A leucine in a loop of the target, a Knr4/Smi1-like domain-containing protein from Pseudomonadota, formed the hub of the site studied here. Three side chains of the starting nanobody converged on it, while others reached nearby glutamates and aromatic strand residues. All structures and changes in binding came from computation, not experiment.

Target sequence: MFIPNGKADLQSIINFEHEFHFQIPDDYRKFLQDSNGGACKNSQIKSQELGDLLIDYLFGLDGVDELNLRFWKNELKSEIPQDSLIIGSDSGGGFLLLCLEEGLEGIYYYDHSYLFESSSDTRNTYFIFSTFHELYLELKK

Starting nanobody: QVQLQESGGGLVQPGGSLRLSCAASGTDFNTDFGGWYRQAPGKERELVASILSGGYTKYAESVEGRFTISRDNVKNTLYLQMNSLKPEDTAMYYCRDYVYGSWGQGTQVTVSS

Predicted complex (target, then binder):
Amino acid sequence: MFIPNGKADLQSIINFEHEFHFQIPDDYRKFLQDSNGGACKNSQIKSQELGDLLIDYLFGLDGVDELNLRFWKNELKSEIPQDSLIIGSDSGGGFLLLCLEEGLEGIYYYDHSYLFESSSDTRNTYFIFSTFHELYLELKK
Amino acid sequence: QVQLQESGGGLVQPGGSLRLSCAASGTDFNTDFGGWYRQAPGKERELVASILSGGYTKYAESVEGRFTISRDNVKNTLYLQMNSLKPEDTAMYYCRDYVYGSWGQGTQVTVSS
Repeated sequence: MFIPNGKADLQSIINFEHEFHFQIPDDYRKFLQDSNGGACKNSQIKSQELGDLLIDYLFGLDGVDELNLRFWKNELKSEIPQDSLIIGSDSGGGFLLLCLEEGLEGIYYYDHSYLFESSSDTRNTYFIFSTFHELYLELKK
Repeated sequence: QVQLQESGGGLVQPGGSLRLSCAASGTDFNTDFGGWYRQAPGKERELVASILSGGYTKYAESVEGRFTISRDNVKNTLYLQMNSLKPEDTAMYYCRDYVYGSWGQGTQVTVSS
């Protein structure tokens, strides 16, 4: 069950795009206009490598702190690709990352907590879907 | 001022190998999210390989099985091991730091008999 936050107006979305110098994909823009994020109750997505992921929230504009797209964009700007957004979270503290970098476009699961492990690579980034629309359809099931 | 510097390019015969390196002269290089791109004369730049946080890798179909991207987070250096090189791999190769959006100036790889 998905509980939308509300609706983002177009000017708020345009301001966000100008502030961070990228263009939101059309399917995600429509989602922000229609729902502006929201709470995901009992929403599991299946991933090829991770099995079931329990997603808690999709973030929006004009929310408080950690539910706000700007918060995570600013908080993680030196840690994630500049042409990307943290758009949601799972129950265990992992993130959904919308990547817009050429050749890498898509939705990824990104477990930020692995950034505290010493120098060894531990898998914490996984490709999930090619588009936001695919993610959203899965969340509504 | 961050400048990415590629090295390791050159002239090689078909079937040969090269290892490209990419390092920064400043403190604003983040190898957790990096990639290699290439551009041949008259063609658009294309992704060759990317490595993301935790070691997720993606390769162009044309190089998969032959090229290996890796990194050394202690040295903040990105690598591309290129094996079984073909004339079609001839291009200028560029590294990119996705976090800071930096590009290198490129290193030429030429594969000819």

Residues were numbered sequentially along each chain, without an antibody numbering scheme.

## Step 1: Gly34Val and Ser53Gly

The predicted effect of Gly34Val with Ser53Gly was to improve binding over the starting design. In CDR2, Ser53 had packed against target Tyr110 and hydrogen-bonded to Asn124 and Thr125; glycine only grazed the latter two. Position 34, in CDR1, made no lasting contact either way. The binder's Leu47 and Leu52 now reached target Leu104, although Leu52 left Thr125. Neither replacement could be credited separately, and the double variant became the current lead.

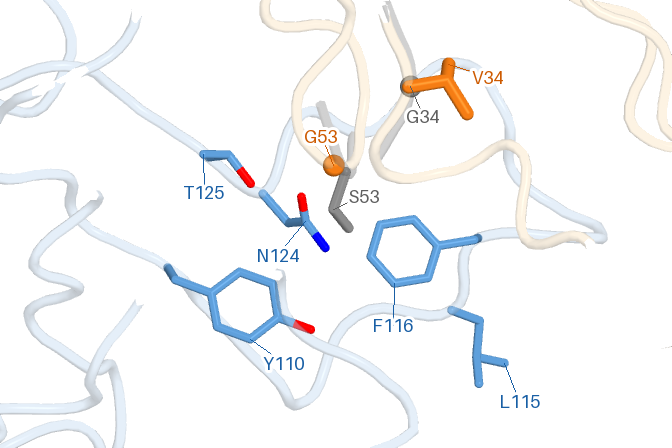
Ser53Gly and Gly34Val near target Tyr110, Asn124 and Thr125, with old side chains gray, new ones orange and target residues blue. These views use one predicted model apiece and draw its polar contacts as dashes; the description keeps to bonds found in a majority of the models.

## Step 2: Lys58Arg

With Lys58Arg, the binder was expected to rank below the current lead. Like lysine, arginine at this CDR2 position hydrogen-bonded to the backbone of target Gly103 and packed against Leu104. Elsewhere, binder Gly54 lost a hydrogen bond to target Asn124, and binder Tyr56 left Thr125. The bulkier guanidinium group may have unsettled the loop.

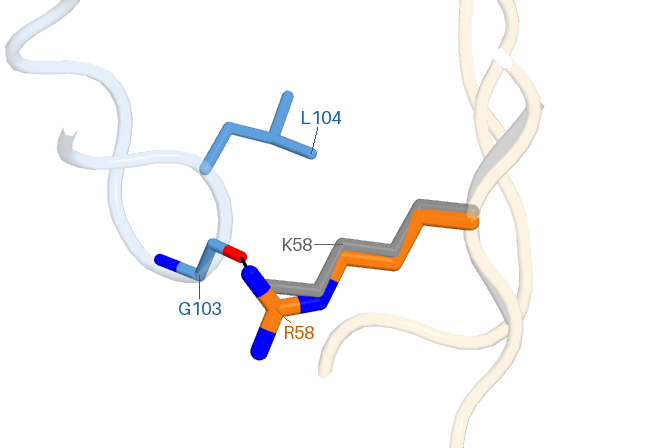
Lys58Arg beside target Gly103 and Leu104.

## Step 3: Asp32Val

Asp32Val rendered the modelled binder less sticky toward the target. In CDR1, valine reached target Phe116, whereas aspartate had made no stable contact. Binder Gly53 gained a backbone hydrogen bond with Asn124, but the two contacts lost in step 2 disappeared again, and may have outweighed the additions.

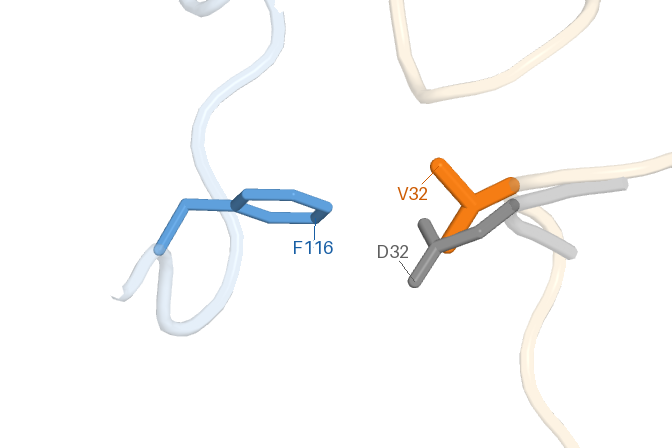
Asp32Val beside target Phe116.

## Step 4: Asp32Pro and Tyr98Gly

What Asp32Pro with Tyr98Gly did to predicted binding was reduce it sharply, leaving no reliable placement on the target. In CDR3, Tyr98 had rested against target Pro81, Glu101 and Leu104 and shared a backbone hydrogen bond with Gln82. Losing its ring was a plausible cause, though proline might also have distorted CDR1.

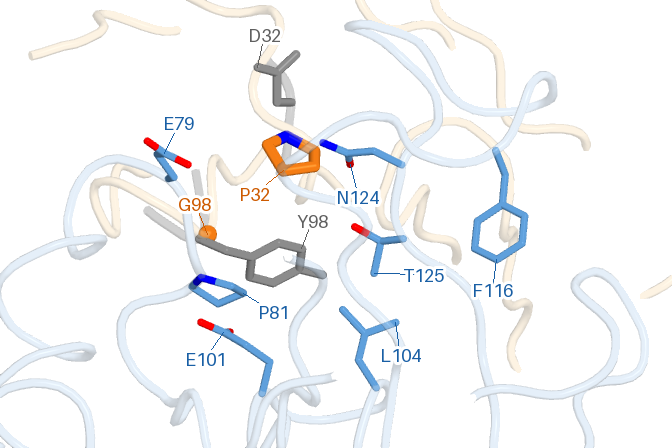
Tyr98Gly and Asp32Pro, with target residues including Pro81, Glu101, Leu104 and Phe116.

## Step 5: Lys58Asn

Lys58Asn placed the binder below the current lead in predicted binding. Asparagine still touched target Leu104 but lost the hydrogen bond to Gly103, presumably for lack of reach. The other CDR2 contacts shifted as in step 3. Since arginine had kept that bond and also fallen short, lysine's slender, flexible shape seemed to matter too.

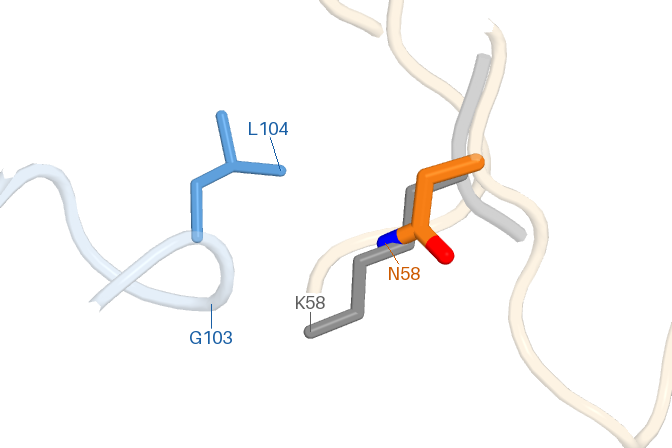
Lys58Asn beside target Gly103 and Leu104.

## Step 6: Ser50Phe

Ser50Phe made the binder far less sticky in the prediction, and no dependable bound arrangement emerged. The small CDR2 serine had sat directly against target Leu104, where there was probably no room for an aromatic ring.

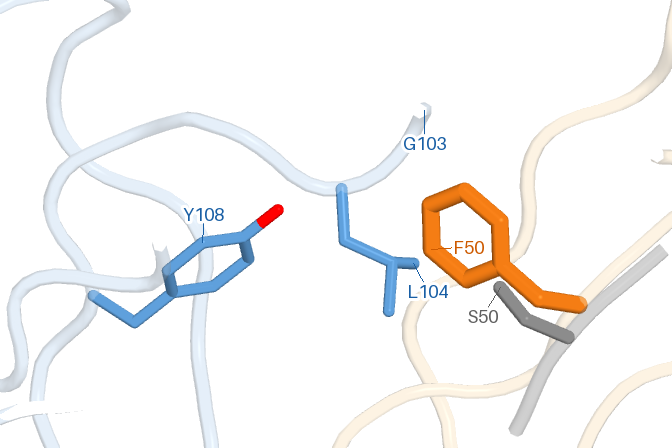
Ser50Phe near target Gly103, Leu104 and Tyr108.

## Step 7: Gly54Leu

The computed effect of Gly54Leu was to strengthen binding. Glycine had engaged target Asn124 through its backbone alone. Leucine kept those hydrogen bonds, added one with the Thr125 backbone and packed along Thr122, Arg123 and Asn124. The binder's Leu52 and Gly55 also gained backbone hydrogen bonds, to Thr125 and Arg123 respectively. The side chain apparently seated CDR2 more firmly against this stretch, and the variant became the current lead.

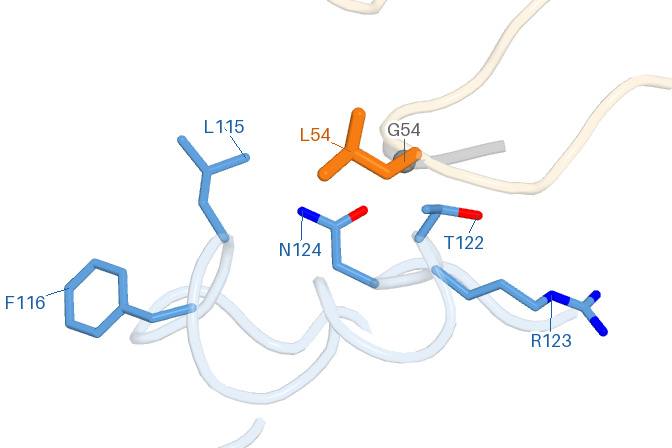
Gly54Leu beside target Thr122, Arg123 and Asn124.

## Step 8: Gly55Asp and Lys58Arg

Carrying Gly55Asp and Lys58Arg, the binder likely ranked beneath the current lead. Aspartate touched target Arg123 without forming a salt bridge, and glycine's backbone hydrogen bond to it was lost. Arg58 stayed against Leu104 but missed Gly103, while binder Leu54 gave up a backbone bond with Asn124. Lys58Arg had already been unfavorable alone, so the aspartate's share remained uncertain.

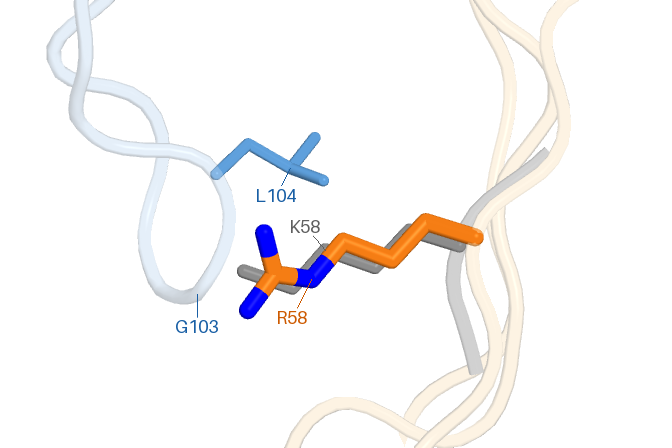
Lys58Arg near target Gly103 and Leu104.

## Step 9: Gly55Asp and Tyr98Pro

Gly55Asp with Tyr98Pro left the binder much less sticky, as modelled. This time Asp55 made no persistent contact. Pro98 retained target Pro81, Glu101 and the backbone bond with Gln82, but no longer reached Leu104. In CDR2, Tyr56 parted from target Tyr108 and Thr125, and Leu54 lost a backbone bond with Asn124, suggesting a wider loosening.

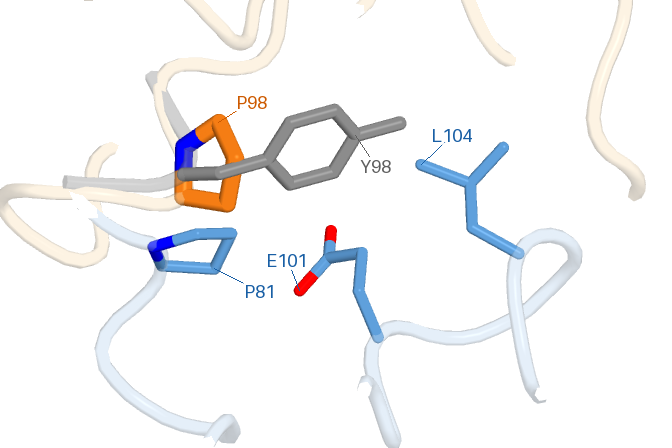
Tyr98Pro near target Pro81, Glu101 and Leu104.

## Step 10: Leu52Phe and Gly101Glu

Together, Leu52Phe and Gly101Glu were predicted to reduce binding. Phenylalanine kept leucine's contacts with target Leu104 and Tyr108 and added Pro81 and Cys99, but lost the backbone bond to Thr125. In CDR3, where glycine had only brushed target Gln82, the new glutamate packed against it and approached the target's own Asp83 and Glu101. Framework Tyr37 also lost its bond to target Glu102. Either charge repulsion or the larger ring could have been responsible.

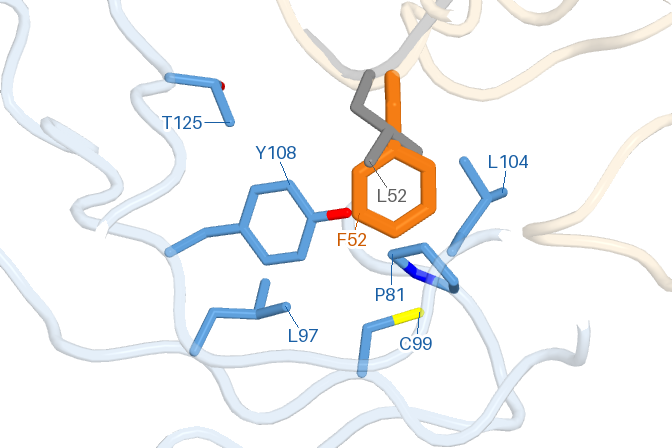
Leu52Phe among target Pro81, Cys99, Leu104, Tyr108 and Thr125.

## Step 11: Tyr98Pro

With Tyr98Pro alone, the binder's predicted rank fell far below the current lead. Proline again kept tyrosine's other contacts but missed target Leu104, and the binder's Leu52 and Tyr56 lost their links to Thr125. This replacement was thus enough for a large drop without Gly55Asp. The tyrosine ring probably bridged Pro81 and Leu104, which neither proline nor glycine could do.

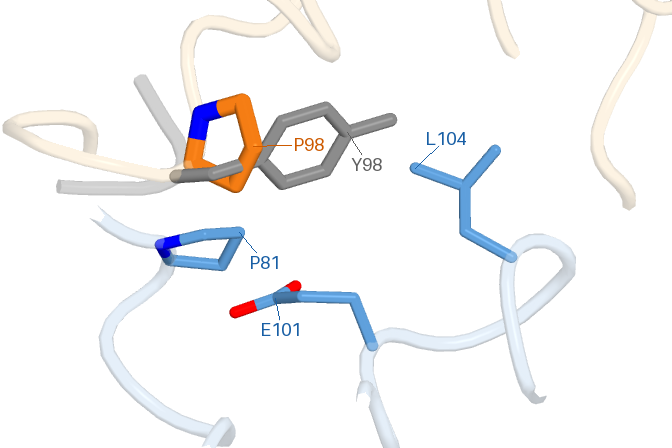
Tyr98Pro beside target Pro81, Glu101 and Leu104.

## Step 12: Leu52Ala

Leu52Ala rendered the computed binder less sticky. Alanine still touched target Leu104 and Tyr108, but the backbone bond to Thr125 vanished and the nanobody shifted. Its Phe33 moved from target Tyr110 to Leu97, Leu104 and Thr125, while framework Tyr37 and Leu47 let go of Glu102 and Gly103. Leucine's volume had apparently helped hold the binder in register.

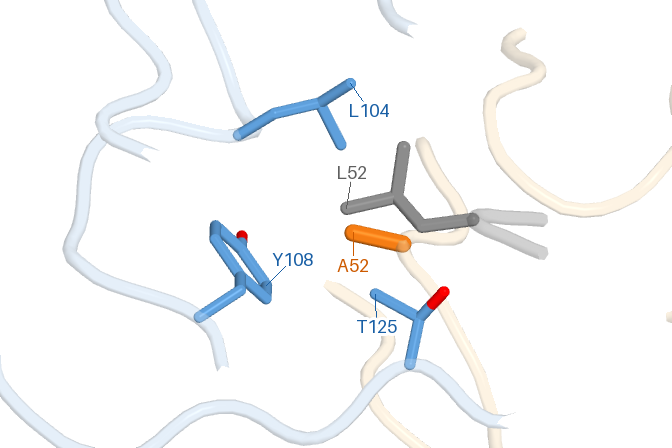
Leu52Ala beside target Leu104, Tyr108 and Thr125.

## Step 13: Gly53Asn and Leu54Gly

The modelled effect of Gly53Asn with Leu54Gly was a large reduction in binding. Asn53 hydrogen-bonded to target Asn124 and Thr125, which glycine had scarcely touched. Position 54, however, exchanged its packing and hydrogen bonds for a backbone bond to Arg123, and binder Leu52 and Gly55 lost the bonds gained in step 7. The new polar contacts seemingly could not replace the leucine, and asparagine may have carried its own cost.

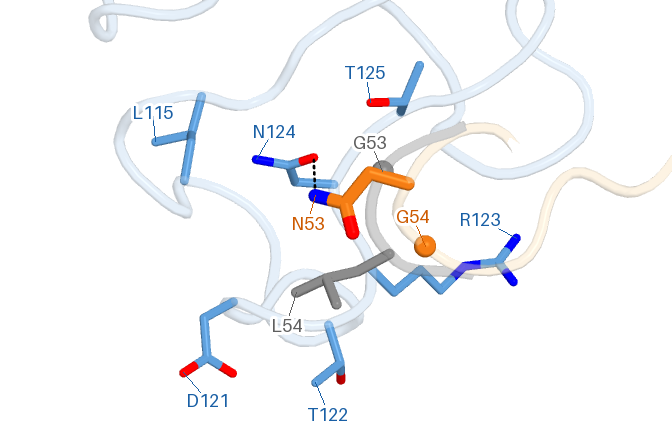
Leu54Gly and Gly53Asn near target Thr122, Arg123, Asn124 and Thr125.

## Step 14: Tyr100Gly

With Tyr100Gly, the binder was expected to rank above the current lead. This CDR3 tyrosine had only skimmed target Ser78 and Gln82, and glycine remained in faint contact with Gln82. The contacts did not explain the gain, though glycine may have let the loop settle more easily. This variant took over as the current lead.

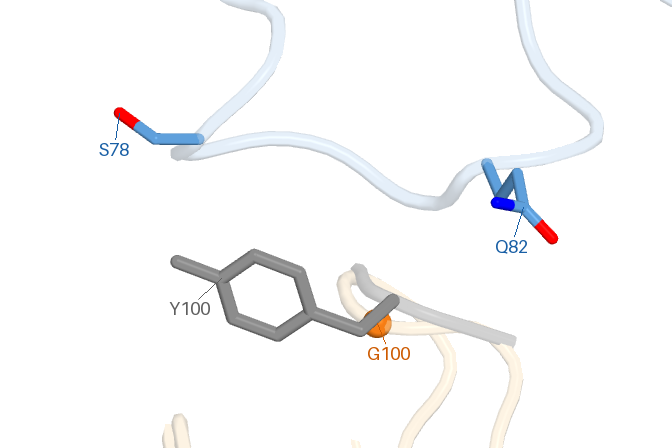
Tyr100Gly near target Ser78 and Gln82.

## Step 15: Leu52Phe and Gly53Asn

Leu52Phe with Gly53Asn made the binder far less sticky in the model. Phenylalanine again extended to target Pro81 and Cys99, and touched Thr125 without leucine's backbone bond. Asn53 lay against Asn124 with no hydrogen bond, and binder Tyr56 left Thr125. The two enlarged neighbors may have crowded CDR2, but their effects could not be separated.

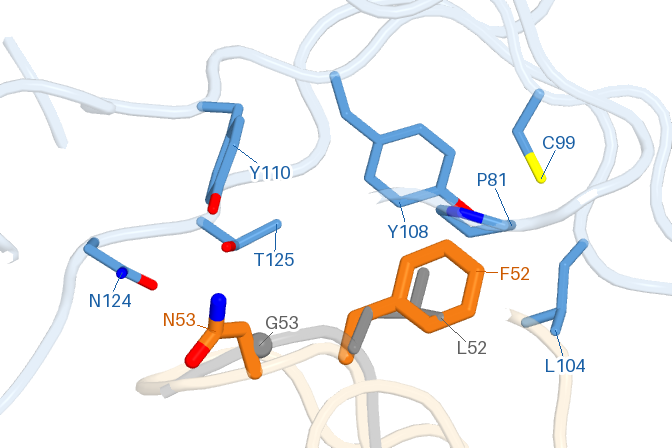
Leu52Phe and Gly53Asn among target Pro81, Cys99, Leu104, Asn124 and Thr125.

## The resulting design and its site

The best design overall came from step 14 and carried Gly34Val, Ser53Gly, Gly54Leu and Tyr100Gly. It was predicted to bind far better than the start, with moderate confidence in the interface.

Final nanobody: QVQLQESGGGLVQPGGSLRLSCAASGTDFNTDFVGWYRQAPGKERELVASILGLGYTKYAESVEGRFTISRDNVKNTLYLQMNSLKPEDTAMYYCRDYVGGSWGQGTQVTVSS

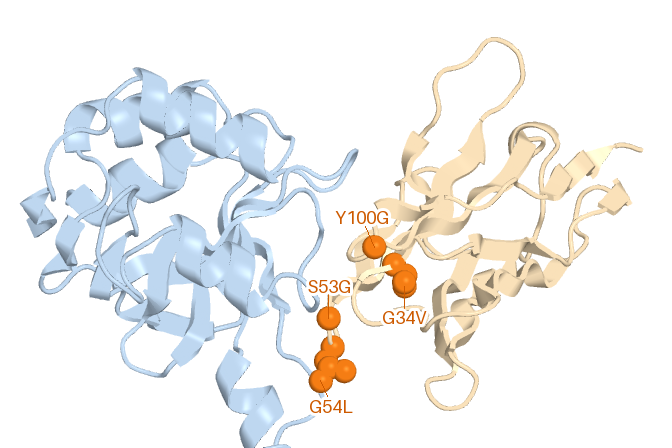
The final complex, with the target pale blue, the binder pale orange and side chains differing from the start as orange spheres.

The predictions favored a close-fitting enclosure of target Leu104: a small residue at binder position 50, a mid-sized aliphatic leucine at 52, lysine at 58 reaching the Gly103 backbone, and tyrosine at 98 spanning to Pro81. Along target Arg123 to Thr125, they favored leucine at 54 and backbone hydrogen bonding, with glycines retained at 53 and 55. Glycine was also preferred to tyrosine at the peripheral position 100.

Several supporting contacts were never varied. Binder Phe33 and Tyr56 met the target's aromatic residues, Val99 covered Ser78 to Ile80, and Arg45 and Arg96 formed salt bridges with Glu102 and Glu101.

The predictions argued against bulk at 50, shrinking 52 or 98, arginine or asparagine at 58, and valine at 32. Less certainly, since they appeared only in pairs, they disfavored phenylalanine at 52, asparagine at 53 and an acidic residue near target Asp83 and Glu101.